Mutating a minibinder against an OmpA-like domain

Target, an OmpA-like domain-containing protein from a Pseudomonadota bacterium: MRILILMLLTLSSYSVRATSGWTGYGHIIELVPTIHFRFKVNIDVKGNNSACKEKKWFYQDYNASGAREMYLALLEAVSSNKPVRVYVTGRCDVKEYSEISELGIRP

Starting binder, 75 residues: GRAELARRLEITEEELEELLEEMFRYYEEHGEDADDFLEAPITPANLEKNAALFDLMVMFEAYKKKKMAEKEENQ

A model of the two together, with the target as the first chain:
Amino acid sequence: MRILILMLLTLSSYSVRATSGWTGYGHIIELVPTIHFRFKVNIDVKGNNSACKEKKWFYQDYNASGAREMYLALLEAVSSNKPVRVYVTGRCDVKEYSEISELGIRP
Amino acid sequence: GRAELARRLEITEEELEELLEEMFRYYEEHGEDADDFLEAPITPANLEKNAALFDLMVMFEAYKKKKMAEKEENQ
């Protein structure tokens, strides 16, 4: 009884990671630098497993470390028509869009 | 600076100032719904301009802060 209860309590404590992770690959539909000090990007990905209700819109604030480099990489992927994937952090603070922190580009 | 950014955007410095003023009016009117101010699709033909748009948005953030401080001084 006690060991089973302790295992159930510890298992529930470890469920936090379900809100962050990599998406599958998709093509960029639209990249938008906005006047709210962030860019947003529409990517036709599958497998956005975050709690964010908007599954194909993503954003990054311009003051985030490396934001300019990420924007330029997304811009290059648009120009080259390369598939991308993004790491969603789990934050949904902008119209239920997923905040991103990392980018992968497939040749 | 303003001169280099205006050149990359293919406008004059006066036009850049007018653009920042227009962006600020749009921001005040629409708030969080102002995301659609720059609706042109990104294409290879305007790649250099699209790279400059990031730097324009950084400049606009400083512009917003300046305008907000000016409003406080005038109250």
């Amino acid at each position: 009884m006690r060991i089973l209860i302790l295992m159930l309590l510890t298992l529930s404590s470890y469920s936090v990671r379900a809100t962050s992770g990599w998406t599958g690959y998709g093509h960029i539909i639209e990249l938008v630098p906005t006047i709210h000090f962030r860019f947003k990007v529409n990517i036709d990905v599958k497998g956005n497993n975050s709690a964010c209700k908007e599954k194909k819109w993503f954003y990054q604030d311009y003051n985030a470390s490396g934001a300019r480099e990420m924007y330029l990489a997304l811009l290059e992927a648009v120009s080259s028509n390369k598939p991308v994937r993004v790491y969603v952090t789990g934050r949904c603070d902008v119209k239920e869009y997923s905040e991103i922190s990392e980018l992968g580009i497939r040749p | 600076g303003r001169a280099e950014l205006a050149r990359r955007l293919e406008i004059t410095e006066e036009e850049l100032e007018e653009l920042l003023e227009e962006m600020f009016r749009y921001y005040e009117e629409h708030g969080e719904d102002a995301d659609d101010f720059l609706e042109a699709p990104i294409t290879p033909a305007n790649l250099e301009k699209n790279a400059a748009l990031f730097d324009l948005m950084v400049m606009f953030e400083a512009y917003k802060k300046k305008k907000m401080a000016e409003k406080e001084e005038n109250q």

The target site combined a helical face (A67 to S79), strand residues including P33, and loop residues including I35, H36 and Y62. The binder met it with its second and third helices and the loop between them. Every structure and binding outcome here was computed, not measured. Each step mutated the incumbent, the best design so far, and was compared with it.

Step 1. Were the binder to take on G31H/L53I/D55T, the predicted result would be a large loss of binding. Loop residue G31 had hydrogen-bonded through its backbone to target H36. In helix 3, L53 had rested on target P33 and D55 had formed a salt bridge with target R68, which threonine cannot do. The variant could not be placed reliably, so its contacts were unknown.

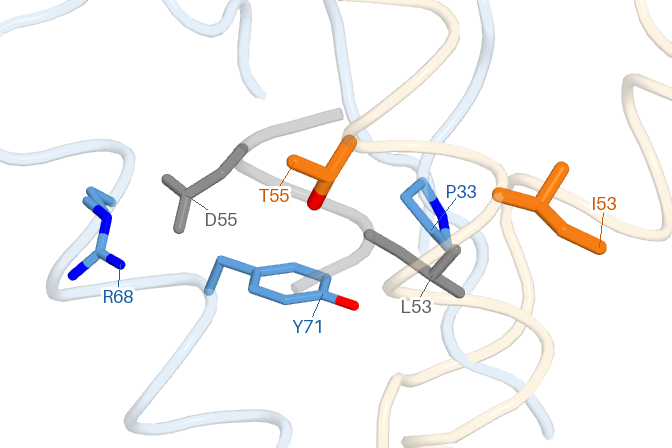
L53I and D55T overlaid on the earlier pose near target P33, R68 and Y71, with old side chains gray, new ones orange and target residues blue. Dashes in these pictures mark polar contacts in a single prediction; some don't hold up in repeat predictions, and the text doesn't count them.

Step 2. F54I/V58D/E61Q, all in helix 3, was a large predicted loss for binding and left the binding mode uncertain. F54 had nestled among target Y62, A67, R68 and Y71, while V58 grazed target F37 and Y62, and E61 lay against that same F37. Removing a ring and putting a charge beside aromatic residues were both plausible costs.

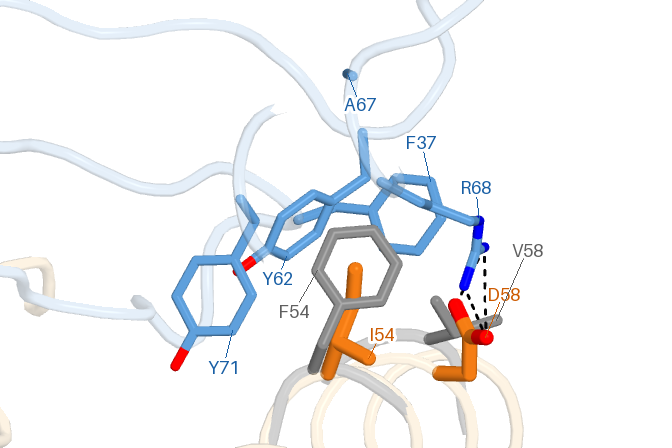
F54I and V58D with target F37, Y62, A67, R68 and Y71.

Step 3. Upon Y27L/L47A/E61R, the modelled complex formed far less readily, with no dependable arrangement. Y27 in helix 2 had covered target I35 and H36, and L47 in helix 3 had met target L75 and S79. Both became smaller, probably giving up buried surface, while position 61 reversed its charge.

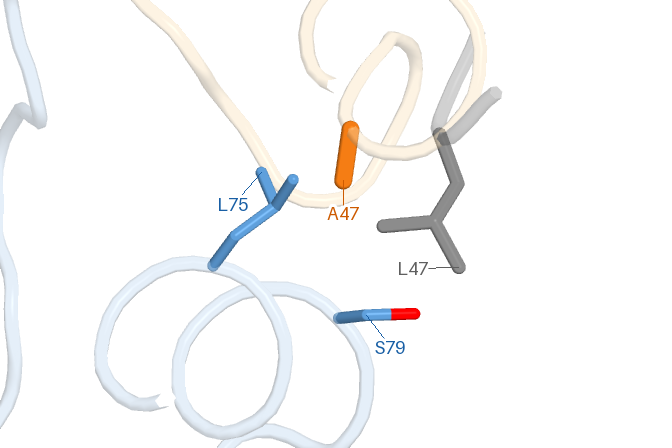
L47A with target L75 and S79.

Step 4. With N50F/F54W, the binder would be expected to lose much of its binding. N50 in helix 3 had touched target L75 and made a backbone hydrogen bond with target Y71. The mutations put two bulkier aromatics one turn apart, but without a trustworthy model their fit could not be judged.

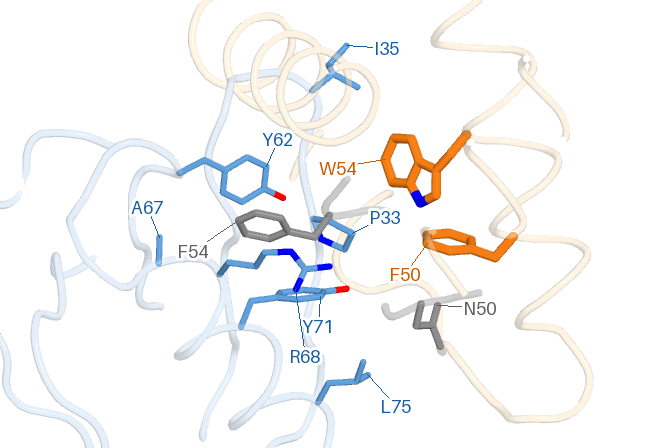
N50F and F54W overlaid on the earlier pose near target P33, Y62, Y71 and L75.

Step 5. Y27F/F60W was a heavy computed loss, and its placement was unresolved. Y27 and helix 3 residue F60 had both leaned on target I35. Either the missing hydroxyl or the larger ring might have disturbed the fit around that loop.

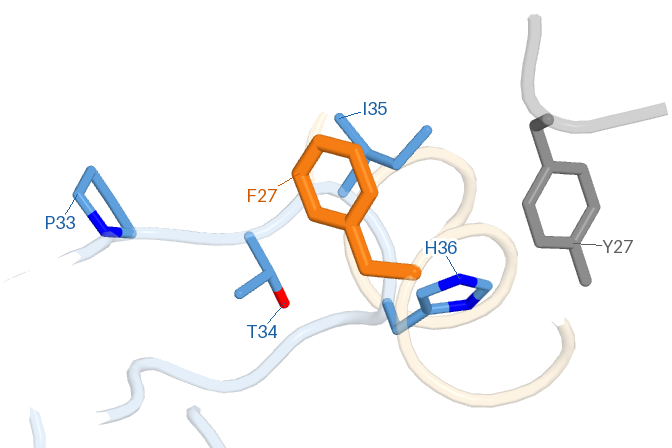
Y27F overlaid on the earlier pose near target P33, T34, I35 and H36.

Step 6. Upon F24L/A34G/N50V, the complex was predicted to form much less readily, and no clear pose emerged. F24 in helix 2 had no lasting target contact, but loop residue A34 had sat against target I35 and H36. Glycine removed that methyl group, and valine at 50 suits a helix poorly; either could have hurt.

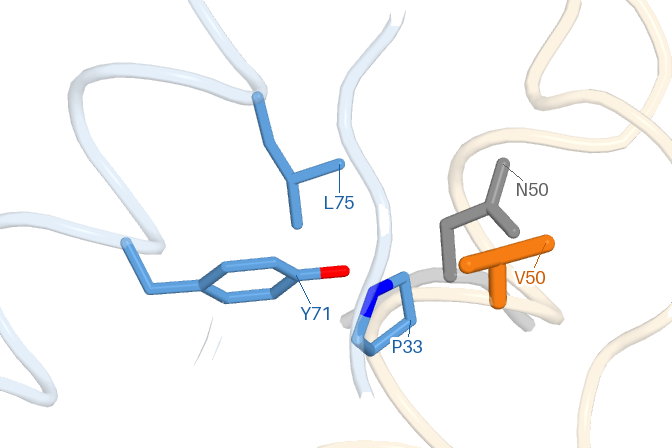
N50V with target P33, Y71 and L75.

Step 7. Were the binder to take on E39R/N50F/F54W, the predicted result would be a large improvement in binding. Loop residue E39 had made no consistent contact, whereas R39 formed a salt bridge with target E30 and lay against target V32. F50 kept the contacts of N50 and added target P33, and W54 added target F39. Only E39R separated this variant from step 4, so it made the difference in this background, presumably by turning a like charge near target E30 into a partner. This design became the incumbent.

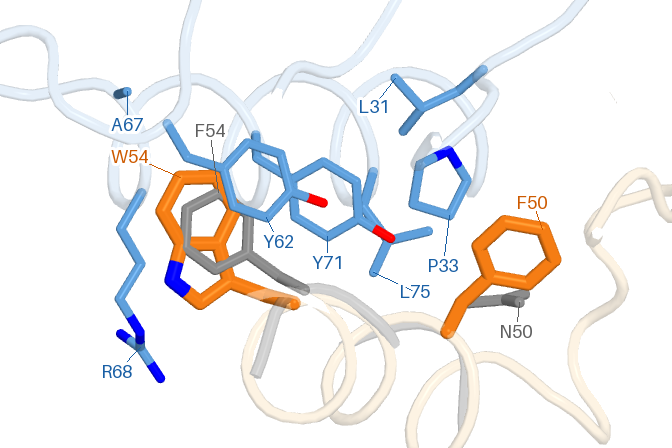
N50F and F54W with target L31, P33, Y62, R68, Y71 and L75.

Step 8. Y27F/F50L/D55N was a large predicted loss, with no credible bound structure. Leucine may have spanned target P33 and L75 less well than the ring of F50. D55 only brushed target R68 in this incumbent, and Y27F had now appeared in two losing variants, though never alone.

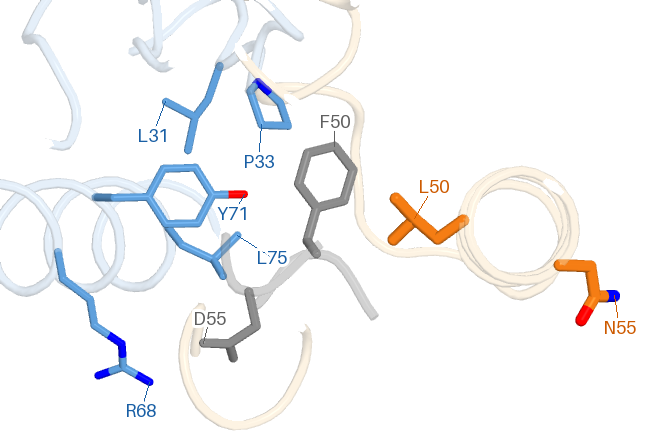
F50L and D55N overlaid on the earlier pose near target L31, P33, R68, Y71 and L75.

Step 9. Upon A34G/V58I, the modelled complex formed far less readily and its geometry was uncertain. V58 had only skimmed target F37 and Y62. As in step 6, glycine removed the side chain that met target I35 and H36, and it may also have loosened the binder's loop.

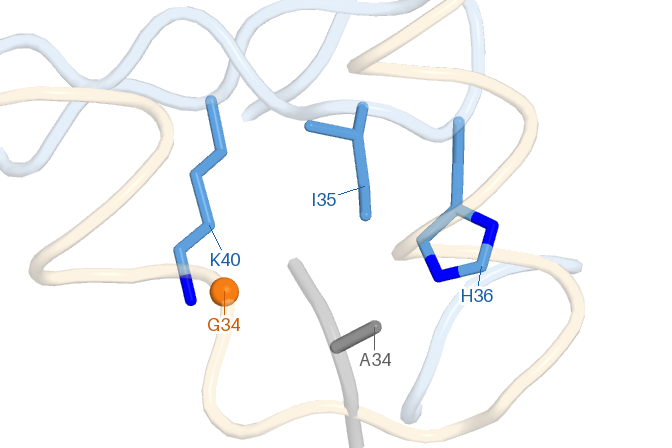
A34G overlaid on the earlier pose near target I35, H36 and K40.

Step 10. Adopting W54F/A62E would, by prediction, improve binding. F54 touched the same five target residues as the tryptophan, and position 62 in helix 3 stayed clear of the target. Binder F50 gained target L31, while binder E32 lost its salt bridge to target R38. The smaller ring may have let F50 settle closer, although the two mutations were not tested separately. This design became the incumbent.

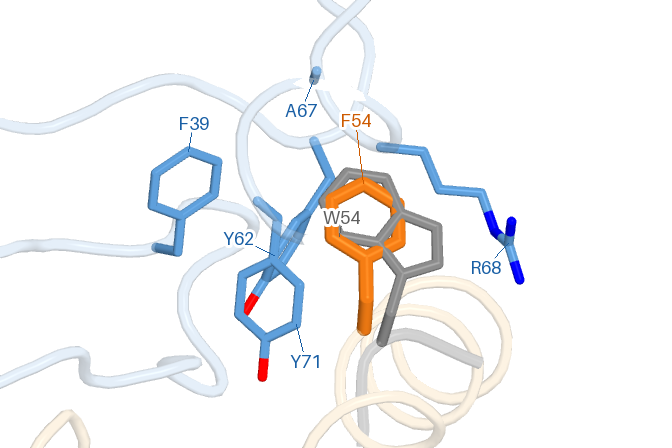
W54F with target F39, Y62, A67, R68 and Y71.

Step 11. L53M/F54W/E72K was a large computed loss and could not be positioned with confidence. E72, late in helix 3, had no regular target contact. The other two mutations changed interface neighbors, putting a flexible methionine where leucine had met target P33 and restoring the larger ring at 54.

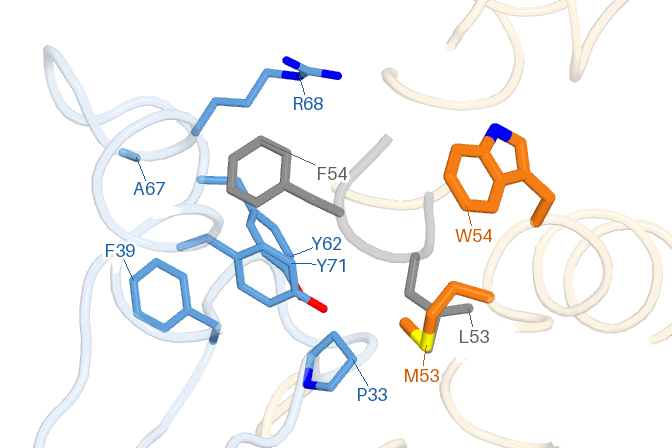
L53M and F54W overlaid on the earlier pose near target P33, F39, Y62, R68 and Y71.

Step 12. Upon L53M/F54W/K71R, the complex was predicted to form far less readily. M53 let go of target P33, which binder L38 now touched, suggesting that leucine's branched shape fitted better. W54 kept the partners of F54, and position 71 in helix 3 remained off the interface. Binder F50 lost target L31, and binder A34 lost target H36.

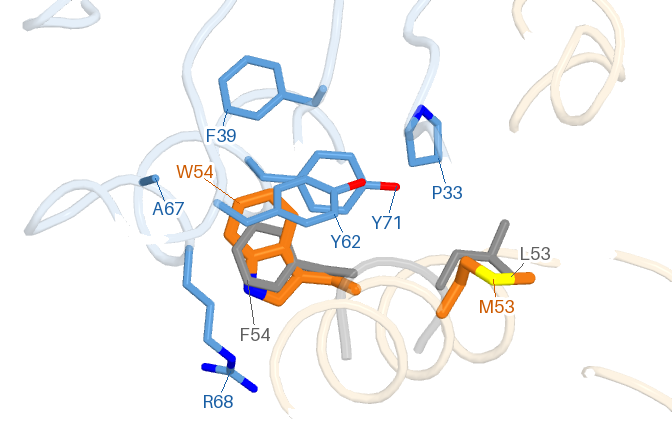
L53M and F54W with target P33, F39, Y62, R68 and Y71.

Step 13. Were the binder to take on F54W/E72K, the predicted result would be a loss of binding. W54 reached nothing new and K72 did not engage the target. Binder F50 again lost target L31, though binder E32 gained a backbone hydrogen bond to target K95. Step 11 differed only by L53M and fared worse, which pointed to a cost from the methionine itself.

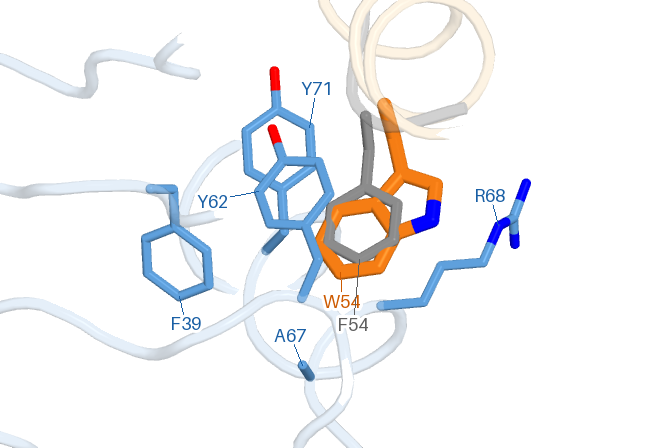
F54W with target F39, Y62, A67, R68 and Y71.

Step 14. F54W/V58I/E73D was a predicted loss for binding. I58 added target F37 to the valine's contact with target Y62, and binder E32 regained target R38, while position 73 near the binder's end stayed uninvolved. Those gains did not suffice. Binder F50 once more parted from target L31, consistent with crowding by tryptophan.

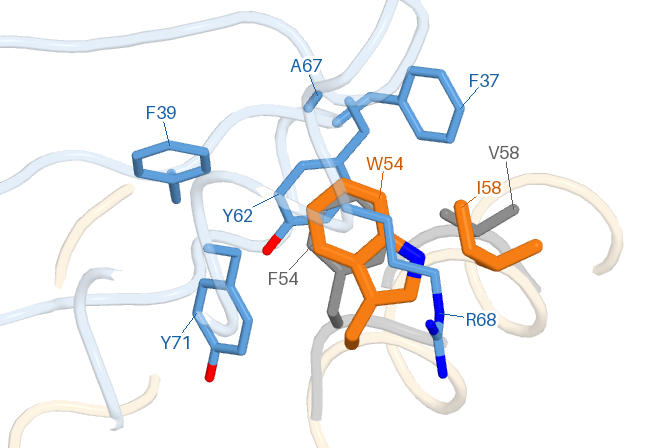
F54W and V58I with target F37, F39, Y62, R68 and Y71.

Step 15. Upon F50M/D55N/E61P, the modelled complex formed far less readily, with no reliable placement. F50 had spanned target L31, P33 and L75, D55 had paired with target R68, and E61 had hydrogen-bonded to the backbone of target F37. The mutations removed a ring and two charges, and proline probably disrupted helix 3.

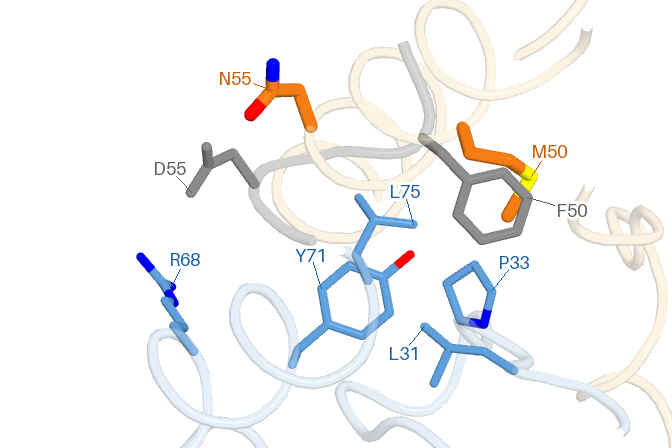
F50M and D55N with target L31, P33, R68, Y71 and L75.

Step 16. With Y26Q/F54W, the binder would be expected to lose binding. Position 26 in helix 2 grazed target I35 before and after, and W54 added no partner. Binder D35 traded its salt bridge with target K95 for a hydrogen bond to target H36, which binder A34 no longer touched, and binder E32 regained target R38. Binder F50 kept target L31 this time, so that contact could not explain every loss involving tryptophan.

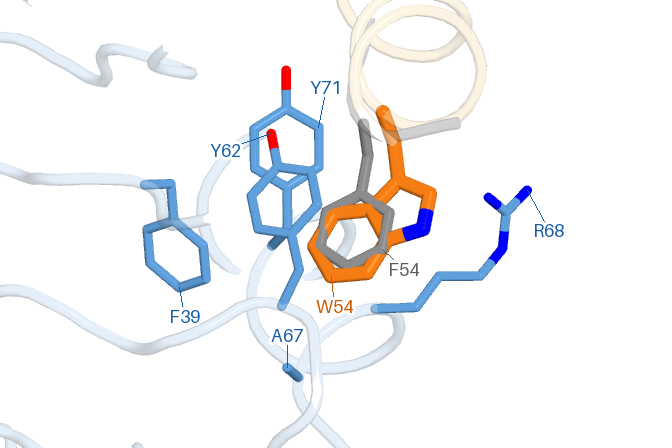
F54W with target F39, Y62, A67, R68 and Y71.

The best design came from step 10. It carried E39R/N50F/A62E and was predicted to bind far better than the start, with a confidently modelled interface.

Final binder: GRAELARRLEITEEELEELLEEMFRYYEEHGEDADDFLRAPITPANLEKFAALFDLMVMFEEYKKKKMAEKEENQ

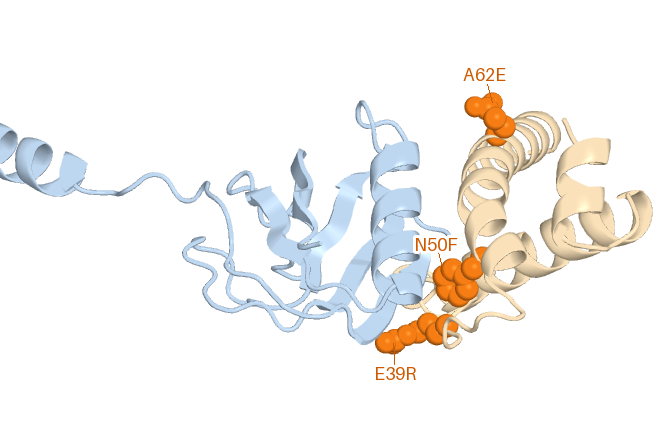
The final complex, with the target pale blue, the binder pale orange and side chains that differ from the start as orange spheres.

The predictions favored a hydrophobic core edged by complementary charges. On the binder, that meant phenylalanine at 50 over target L31, P33 and L75, phenylalanine at 54 between target Y62 and Y71, and leucine at 53 against target P33. Binder I42 and L47 covered the target helix around L75, while binder Y27, A34, F37, M57 and F60 surrounded target I35. At the edges, the clearest preference was arginine at 39 facing target E30. Acidic side chains at 35 and 55 paired with target K40, K95 and R68, and binder E61 and K64 hydrogen-bonded to the target loop's backbone.

The predictions disfavored methionine at 53 and, less conclusively, tryptophan at 54. Variants with glycine at 34, proline at 61, smaller hydrophobic side chains or no charge at 55 also fared poorly, although each carried other mutations that may have shared the blame.